Point mutations in a nanobody directed at a bacterial YdhG-like domain

The starting design was a 120-residue nanobody (VHH), modelled with its CDR3 alongside the N-terminal strand of a bacterial YdhG-like domain-containing protein and its CDR2 and framework against neighbouring helices. All structures were predicted, and each effect reflects a computed assessment of the interface with no experimental confirmation.

Target sequence: MAKQKIELNSEVSAFLDALEHPLRPVIEELRIGILSADNNLTESIKWNGPNYSLGGEDRITMRVQPPTSASIQLIFHRGAKKQERPKSKLIDDPSNLLIWKENDRAVATFKSVADLEEEQPHLTAIVKKWLSAAK

Starting nanobody sequence: QVQLQESGGGLVQPGGSLRLSCAASGSSVIGATVGWYRQTPGNQRELVATILNNGRLEYADSLKGRFTISRENAENTVYLQMNSLKPEDTAIYYCKYLYIPPRTTAYIYWGQGTQVTVSS

Computed backbone of the complex, before any changes:
């Protein structure tokens, strides 16, 4: 049997327990999917949701508010620090999973575990590309 | 440690039925997310149906109505009932076990797969 272990941040888990979002199973699968893409990612709470940082720089934030929302969103960004805006989209996404707000800011939306599982290979590729390109 | 024993695959005619079994040992299927996935050559595994850790069921949209996932707690087993089978359902079917205990490590286990072949 193949076994995979993913360490989850206990403070993030406690935050999510208190939130009682009906889509908690989607949130959990997303946490696992993001963290499994890069062992150096750290998980925390920022902007009222799970936040993922690489090398102390914020890169992906999960929008889980309000708890009455019918979907969970991942926000791909380069953190709060002002940076020069790229001339073109930071990564190529041939799956069209991302909806772009800026050349360095994009959103993926998930409504169910089935929805997430259908997109899982694309999401994994996007996370890896984002972390590499957003340095 | 979790062990998954898949069974029930085989050769079946179009329009036929099969019931796949995923018997777990070493941990309970209650409170875990346990699901069935399938894979054809050259493609990624795709979800067929899953029972989430909160007991809710989810199905791939294209398979809803033909396939039913269920859990038998006394047997620590998750079943996939497949009806009205079509040649495009031919694949290796895998059981996935996901357990997320509170505030600790999440674990994912995969079975070895069972072949389903739908052919005249």
């Amino acid at each position: 049997m193949a076994k995979q272990k993913i360490e989850l941040n206990s403070e993030v888990s406690a935050f999510l327990d208190a939130l009682e979002h009906p889509l908690r199973p989607v949130i959990e699968e997303l946490r696992i999917g993001i963290l499994s893409a890069d062992n150096n990612l750290t998980e925390s709470i920022k902007w009222n949701g799970p936040n993922y940082s690489l090398g102390g720089e914020d890169r992906i934030t999960m929008r889980v508010q309000p708890p009455t929302s019918a979907s969970i969103q991942l926000i791909f960004h380069r953190g709060a620090k002002k940076q020069e805006r790229p001339k073109s989209k930071l990564i190529d996404d041939p799956s069209n999973l991302l909806i772009w707000k800026e050349n360095d800011r994009a959103v993926a939306t998930f409504k169910s575990v089935a929805d997430l599982e259908e997109e899982q290979p694309h999401l994994t590729a996007i996370v890896k590309k984002w972390l590499s390109a957003a340095k | 440690q979790v062990q998954l024993q898949e069974s029930g695959g085989g050769l079946v005619q179009p329009g036929g039925s099969l019931r796949l079994s995923c018997a777990a040992s070493g941990s309970s299927v209650i409170g875990a997310t346990v699901g069935w996935y399938r894979q054809t050559p050259g493609n990624q595994r795709e979800l067929v149906a899953t029972i989430l850790n909160n007991g809710r069921l989810e199905y791939a949209d294209s398979l809803k109505g033909r396939f039913t996932i269920s859990r038998e707690n006394a047997e620590n087993t998750v079943y996939l009932q497949m009806n009205s089978l079509k040649p495009e359902d031919t694949a290796i079917y895998y059981c996935k076990y996901l357990y997320i205990p509170p505030r600790t490590t999440a674990y994912i286990y995969w079975g070895q797969g069972t072949q389903v072949t739908v052919s005249s």

Residues are numbered sequentially along each chain, without an antibody numbering scheme. Binder Ala106, Ile108 and Trp110 formed backbone hydrogen bonds with target Ile6, Gln4 and Ala2, respectively, as paired strands do. Binder Leu98 and Ile100 rested against target Ile32. Binder Glu58 hydrogen-bonded to the backbone of target Val113 and Ala114, while binder Tyr37 and Lys96 engaged target Glu117.

On first assessment, Y109T appeared to hurt predicted binding severely. Binder Tyr109, in CDR3, had lain against target Lys3, and the mutant could not be placed reliably on the target. Threonine is probably too short to cover the aliphatic stem of the lysine as an aromatic ring can.

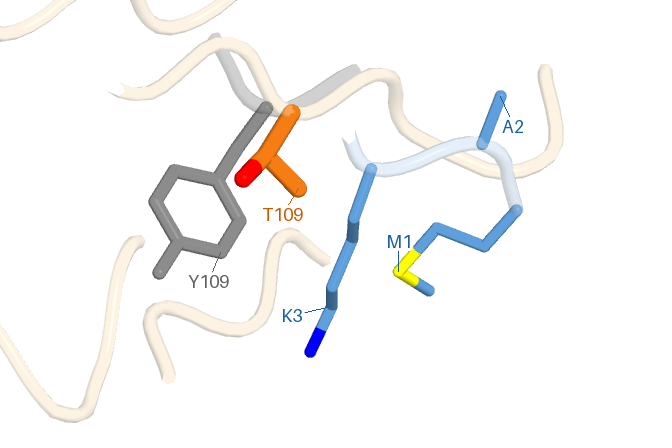
Y109T is shown with target Met1, Ala2 and Lys3, with the old side chain in gray, the new one in orange and target residues in blue. These views use one predicted model apiece and draw its polar contacts as dashes; some don't hold up in repeat predictions, and the text doesn't count them.

When L98F was introduced into the running best, still the starting design, predicted binding declined sharply. The CDR3 leucine had made a hydrophobic contact with target Ile32, and the mutant's position was uncertain. Phenylalanine is also hydrophobic, but its larger, rigid ring may fit poorly against this helix.

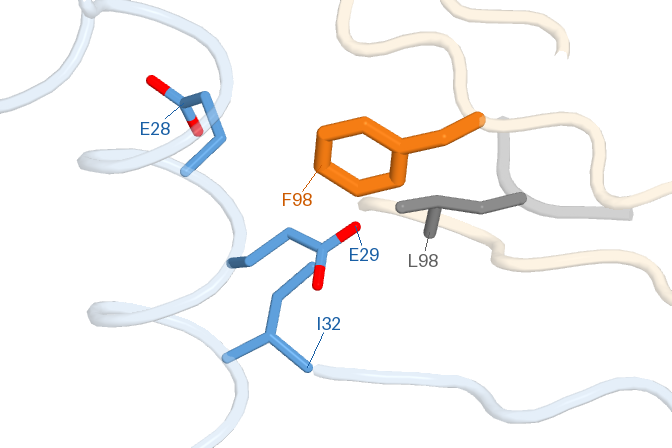
L98F is shown with target Glu28, Glu29 and Ile32.

Relative to the running best, E58Q made the predicted interaction much weaker. Binder Glu58, in CDR2, had contacted target Ser112 and Val113 and hydrogen-bonded to the backbone of target Val113 and Ala114. No dependable binding mode emerged with glutamine. Exposed backbone amides at the start of a helix favor a negative charge, which may explain why a neutral residue of similar size was insufficient.

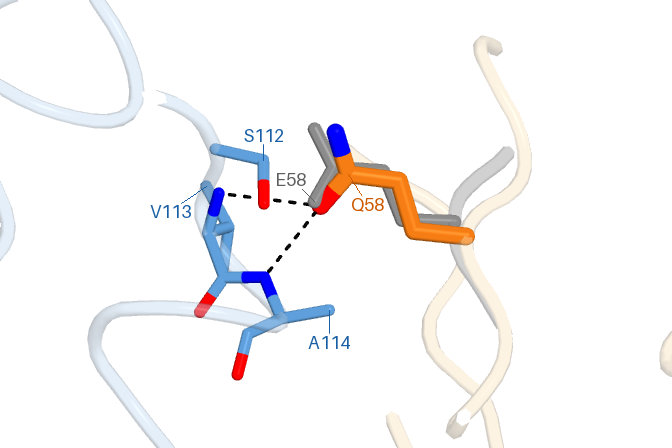
E58Q is shown with target Ser112, Val113 and Ala114.

With Y59E and Y107E in place, the binder was expected to bind far worse. Tyr59 in CDR2 had only grazed target Ala114, whereas Tyr107 in CDR3 had lain against target Lys3 and Lys5. The mutant had no well-defined placement. Glutamate might have complemented the lysines, so the loss of aromatic surface may have mattered more, although the two mutations were not separated.

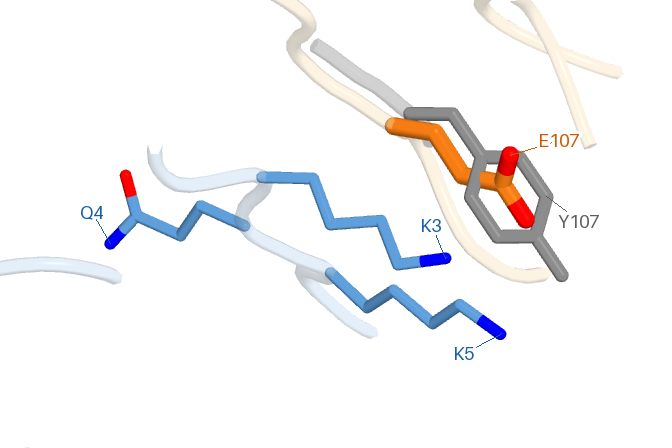
Y107E is shown with target Lys3, Gln4 and Lys5.

Once L98S and Y109F were introduced, the binder was predicted to bind much more loosely. These CDR3 positions had contacted target Ile32 and Lys3, respectively, and the mutant could not be docked with certainty. Serine removed hydrophobic surface, while phenylalanine kept the ring and lost only the hydroxyl. The former was the more drastic change, but either could have contributed.

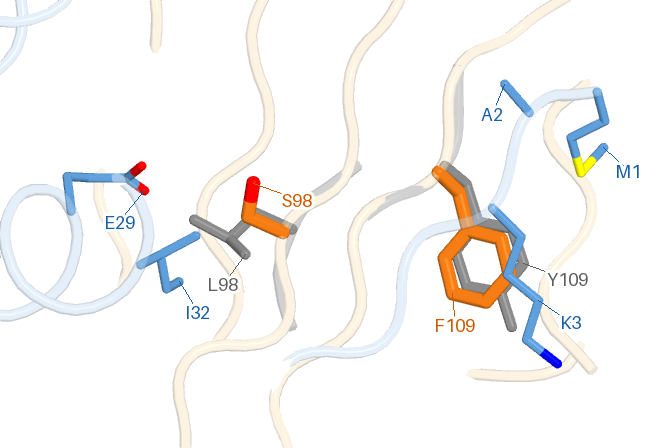
Y109F and L98S are shown with target Met1, Ala2, Lys3, Glu29 and Ile32.

The combination of T105N and Y109I appeared to help predicted binding, and this mutant became the running best. In CDR3, Thr105 had contacted target Lys5 and hydrogen-bonded to target Glu7. Asn105 instead hydrogen-bonded to the backbone of target Ile6 and Leu8, which suits an amide able to both donate and accept. Ile109 made no persistent contact.

The binder also shifted, bringing its Thr33 onto target Pro25 and its Leu47 and Thr50 onto target Val113. Binder Leu4, Leu47 and Leu98 lost their contacts with target Met1, Glu117 and Ile32, respectively. This comparison alone could not apportion the gain.

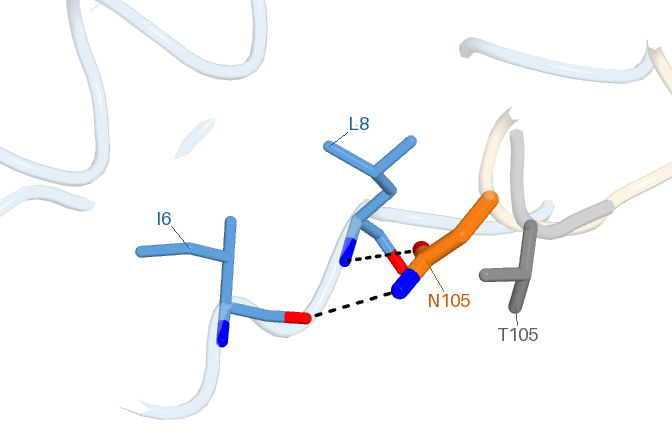
T105N is shown with target Ile6 and Leu8, with the old binder superimposed on the new pose.

When L98N was introduced into this running best, predicted binding fell steeply. In the shifted pose, binder Leu98 had rested against target Pro25 and Glu29, and the mutant's placement was unreliable. Asparagine is close to leucine in size but polar. Together with the phenylalanine and serine mutants, this suggested a need for both hydrophobicity and a leucine-like shape.

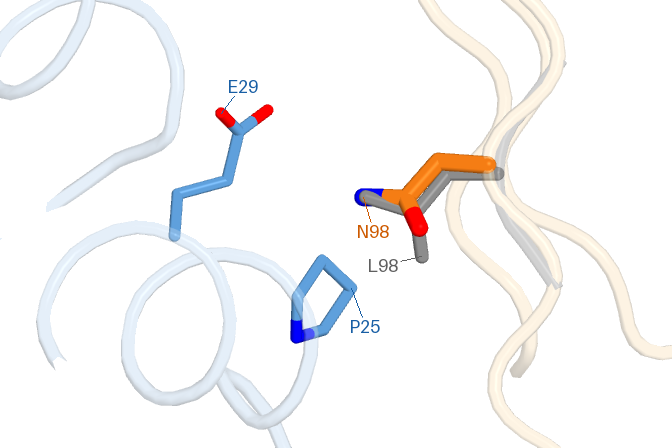
L98N is shown with target Pro25 and Glu29, with the mutant superimposed on the earlier design's pose.

Relative to the running best, T50I with I108V made the modelled interaction far weaker. Thr50 in CDR2 had contacted target Val113, and Ile108 in CDR3 had only brushed target Glu29 and Ile32. No trustworthy arrangement was obtained. Crowding at position 50 or reduced hydrophobic bulk at position 108 was possible, but the contacts did not distinguish between them.

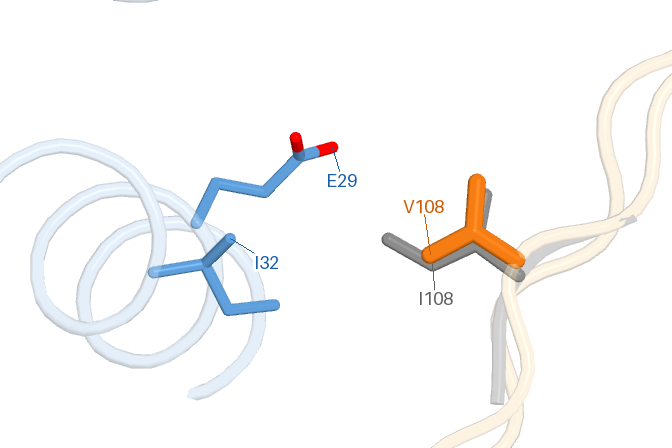
I108V is shown with target Glu29 and Ile32, with the mutant superimposed on the earlier design's pose.

With N54I in place, the binder was expected to bind much worse. Asn54 in CDR2 had hydrogen-bonded to the backbone of target Pro22, and the mutant's orientation was unresolved. An isoleucine side chain cannot make that bond, and its branching may also have strained the loop.

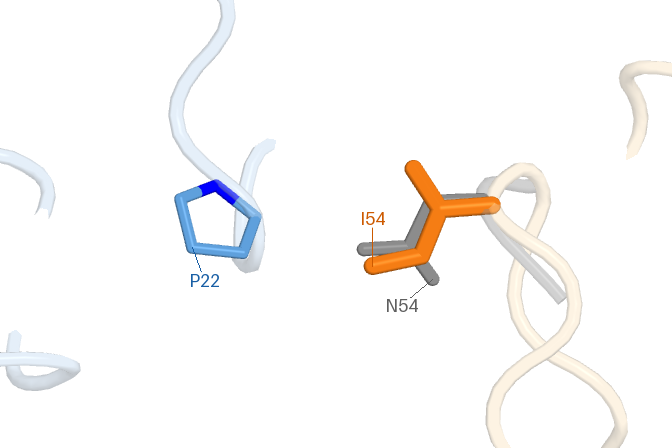
N54I is shown with target Pro22, with the mutant superimposed on the earlier design's pose.

Once L52F was introduced, the binder was predicted to hold the target far more loosely. Leu52 in CDR2 had sat against target Val113, and no convincing complex was modelled with phenylalanine. As at binder position 98, an aromatic ring may have been too bulky for a site that accommodated leucine.

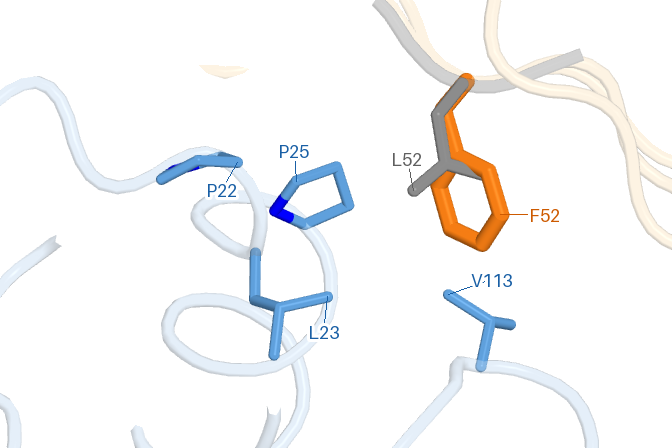
L52F is shown with target Pro22, Leu23, Pro25 and Val113.

The pairing of K96H and P102R, both in CDR3, appeared to hurt predicted binding greatly. Lys96 had formed salt bridges with target Glu29 and Glu117, while Pro102 had only skimmed target Asp17. The mutant could not be positioned reliably. Histidine is shorter than lysine and mostly neutral, so loss of the salt bridges was a plausible cause, though an effect of the arginine could not be excluded.

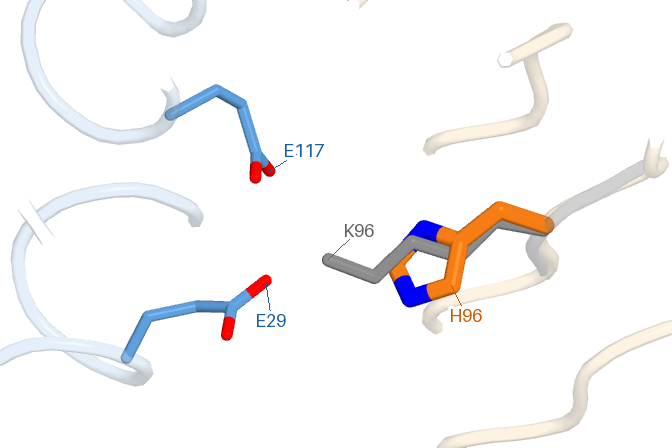
K96H is shown with target Glu29 and Glu117, with the mutant superimposed on the earlier design's pose.

When I109Y was introduced into the running best, predicted binding improved, and the mutation was carried forward. The restored tyrosine lay against target Lys3, where isoleucine had made no lasting contact. The pose shifted again: binder Leu47 and Leu98 regained target Glu117 and Ile32, respectively, and binder Arg103 formed a salt bridge with target Asp17. The contacts acquired in the earlier shift were lost. Because this mutant differed from the start only by T105N, the asparagine could now be credited with a predicted gain of its own.

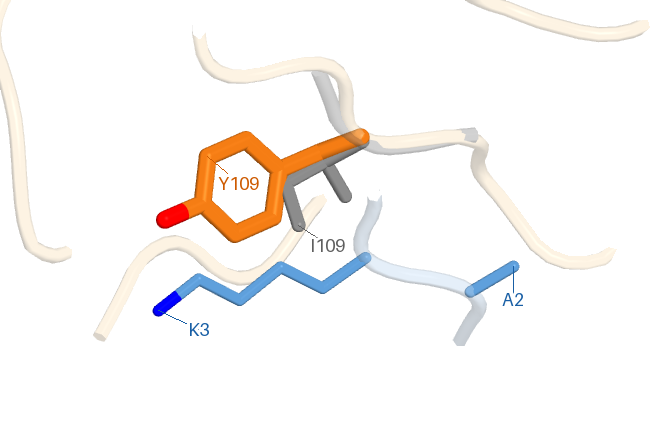
I109Y is shown with target Ala2 and Lys3, with the old binder superimposed on the new pose.

Relative to the running best, P102G made the predicted interaction stronger, and it too was retained. Neither proline nor glycine at this CDR3 position contacted the target consistently, but the neighbouring residues rearranged. Binder Arg103 gained contact with target Ser10 and a backbone hydrogen bond to target Ser13, and binder Thr104 paired its backbone with that of target Leu8. Binder Asn105 gave up its contact with target Glu7 and its bond to target Leu8. Glycine's flexibility probably let the loop settle more closely against the target.

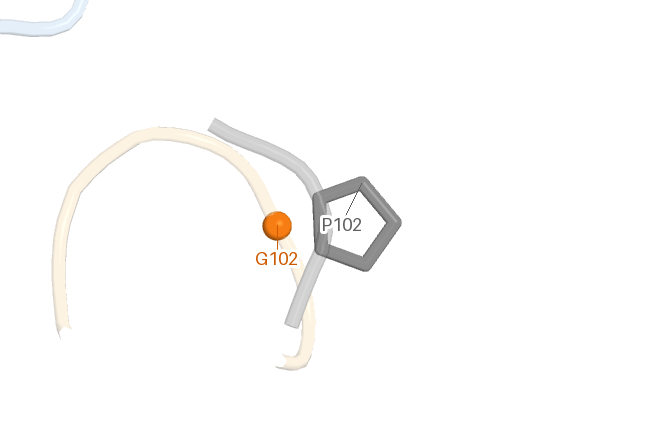
P102G is shown with no target residue close enough to be drawn.

With Y59N and Y107V in place, the binder was expected to bind far worse. Binder Asn59 grazed target Ala114 just as tyrosine had. Binder Val107 touched target Lys3, whereas Tyr107 had covered target Lys5, and binder Ile108 gained contact with target Gln4. Loss of the ring over the lysine may have been costly, but both tyrosines had again been replaced together.

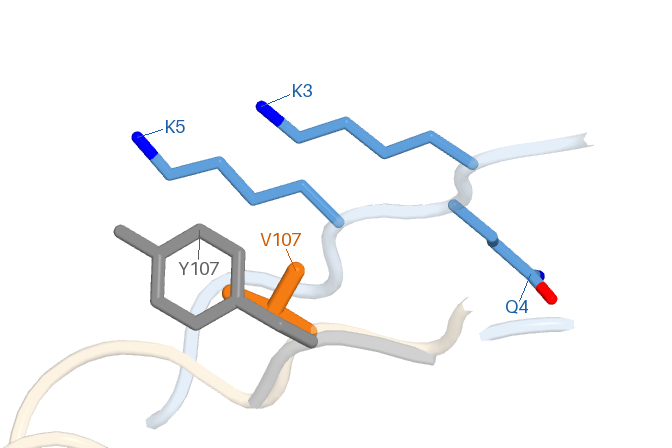
Y107V is shown with target Lys3, Gln4 and Lys5.

Once Y109W was introduced, the binder was predicted to bind about as before, and the running best kept tyrosine. Tryptophan preserved the contact with target Lys3, while binder Tyr107 and Ile108 added contacts with target Lys3 and Gln4, respectively, without evident benefit. Either aromatic ring seemed adequate to cover the lysine.

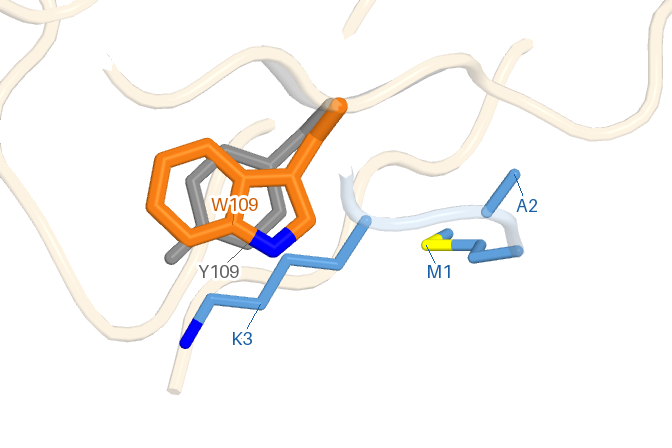
Y109W is shown with target Met1, Ala2 and Lys3.

N54P appeared to hurt predicted binding. In the running best, binder Asn54 only lightly touched target Pro22 and Pro25. Proline made no stable contact, and binder Ile108 lost its contact with target Ile6. Such small changes explained little, but like isoleucine, proline lacks a polar side chain and may have constrained CDR2.

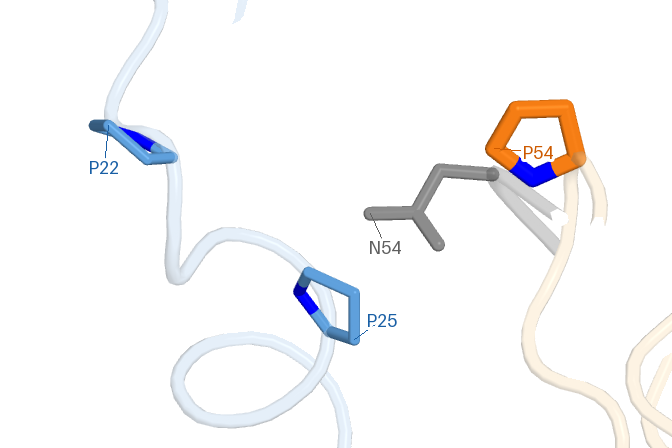
N54P is shown with target Pro22 and Pro25.

When N105I and A106S were introduced into the running best, predicted binding declined sharply. In CDR3, Asn105 had contacted target Lys5, while Ala106 had paired with the backbone of target Ile6 and nestled against target Ile32. The mutant's placement was uncertain. The mutations removed the favorable asparagine and put a hydroxyl beside a hydrophobic residue, and either could have disturbed the strand pairing.

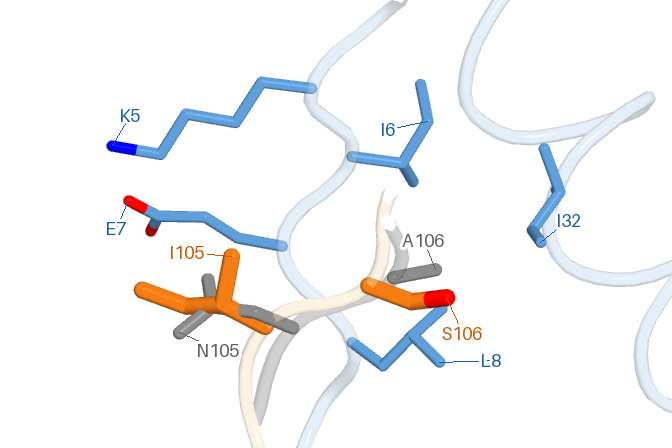
A106S and N105I are shown with target Lys5, Ile6, Glu7, Leu8 and Ile32.

The best design overall carried T105N and P102G, with tyrosine restored at position 109. It was predicted to bind far better than the start, and its interface was modelled with confidence.

Final nanobody sequence: QVQLQESGGGLVQPGGSLRLSCAASGSSVIGATVGWYRQTPGNQRELVATILNNGRLEYADSLKGRFTISRENAENTVYLQMNSLKPEDTAIYYCKYLYIPGRTNAYIYWGQGTQVTVSS

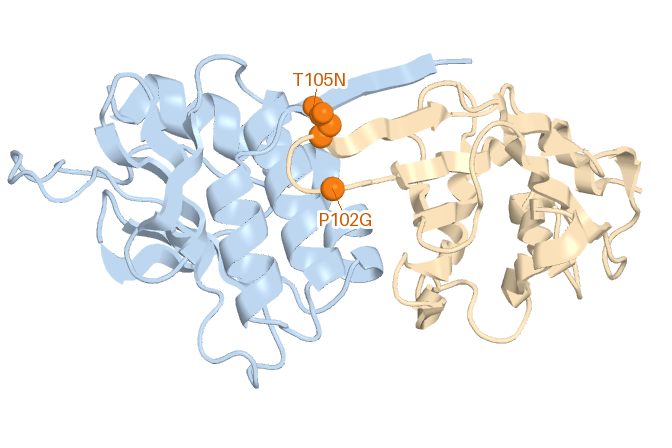
The whole final complex is shown with the target in pale blue, the binder in pale orange and the side chains that differ from the start as orange spheres.

For this target, the predictions favor a CDR3 that pairs through the backbone of binder positions 104, 106, 108 and 110 with target Leu8, Ile6, Gln4 and Ala2. They favor glycine at binder position 102, asparagine at 105, and tyrosine or tryptophan at 109 over target Lys3. On the helices, they favor leucine at binder positions 52 and 98, against target Val113 and Ile32, and a carboxylate at 58 facing the backbone of target Val113 and Ala114. Binder Tyr37 and Lys96 at target Glu117, Arg103 at target Asp17, Tyr107 over target Lys5 and Ala106 against target Ile32 also appear worth keeping, although none was tested alone. The predictions argue against replacing either leucine with phenylalanine, placing a polar residue at binder position 98, neutralizing 58, or introducing isoleucine or proline at 54 or threonine at 109.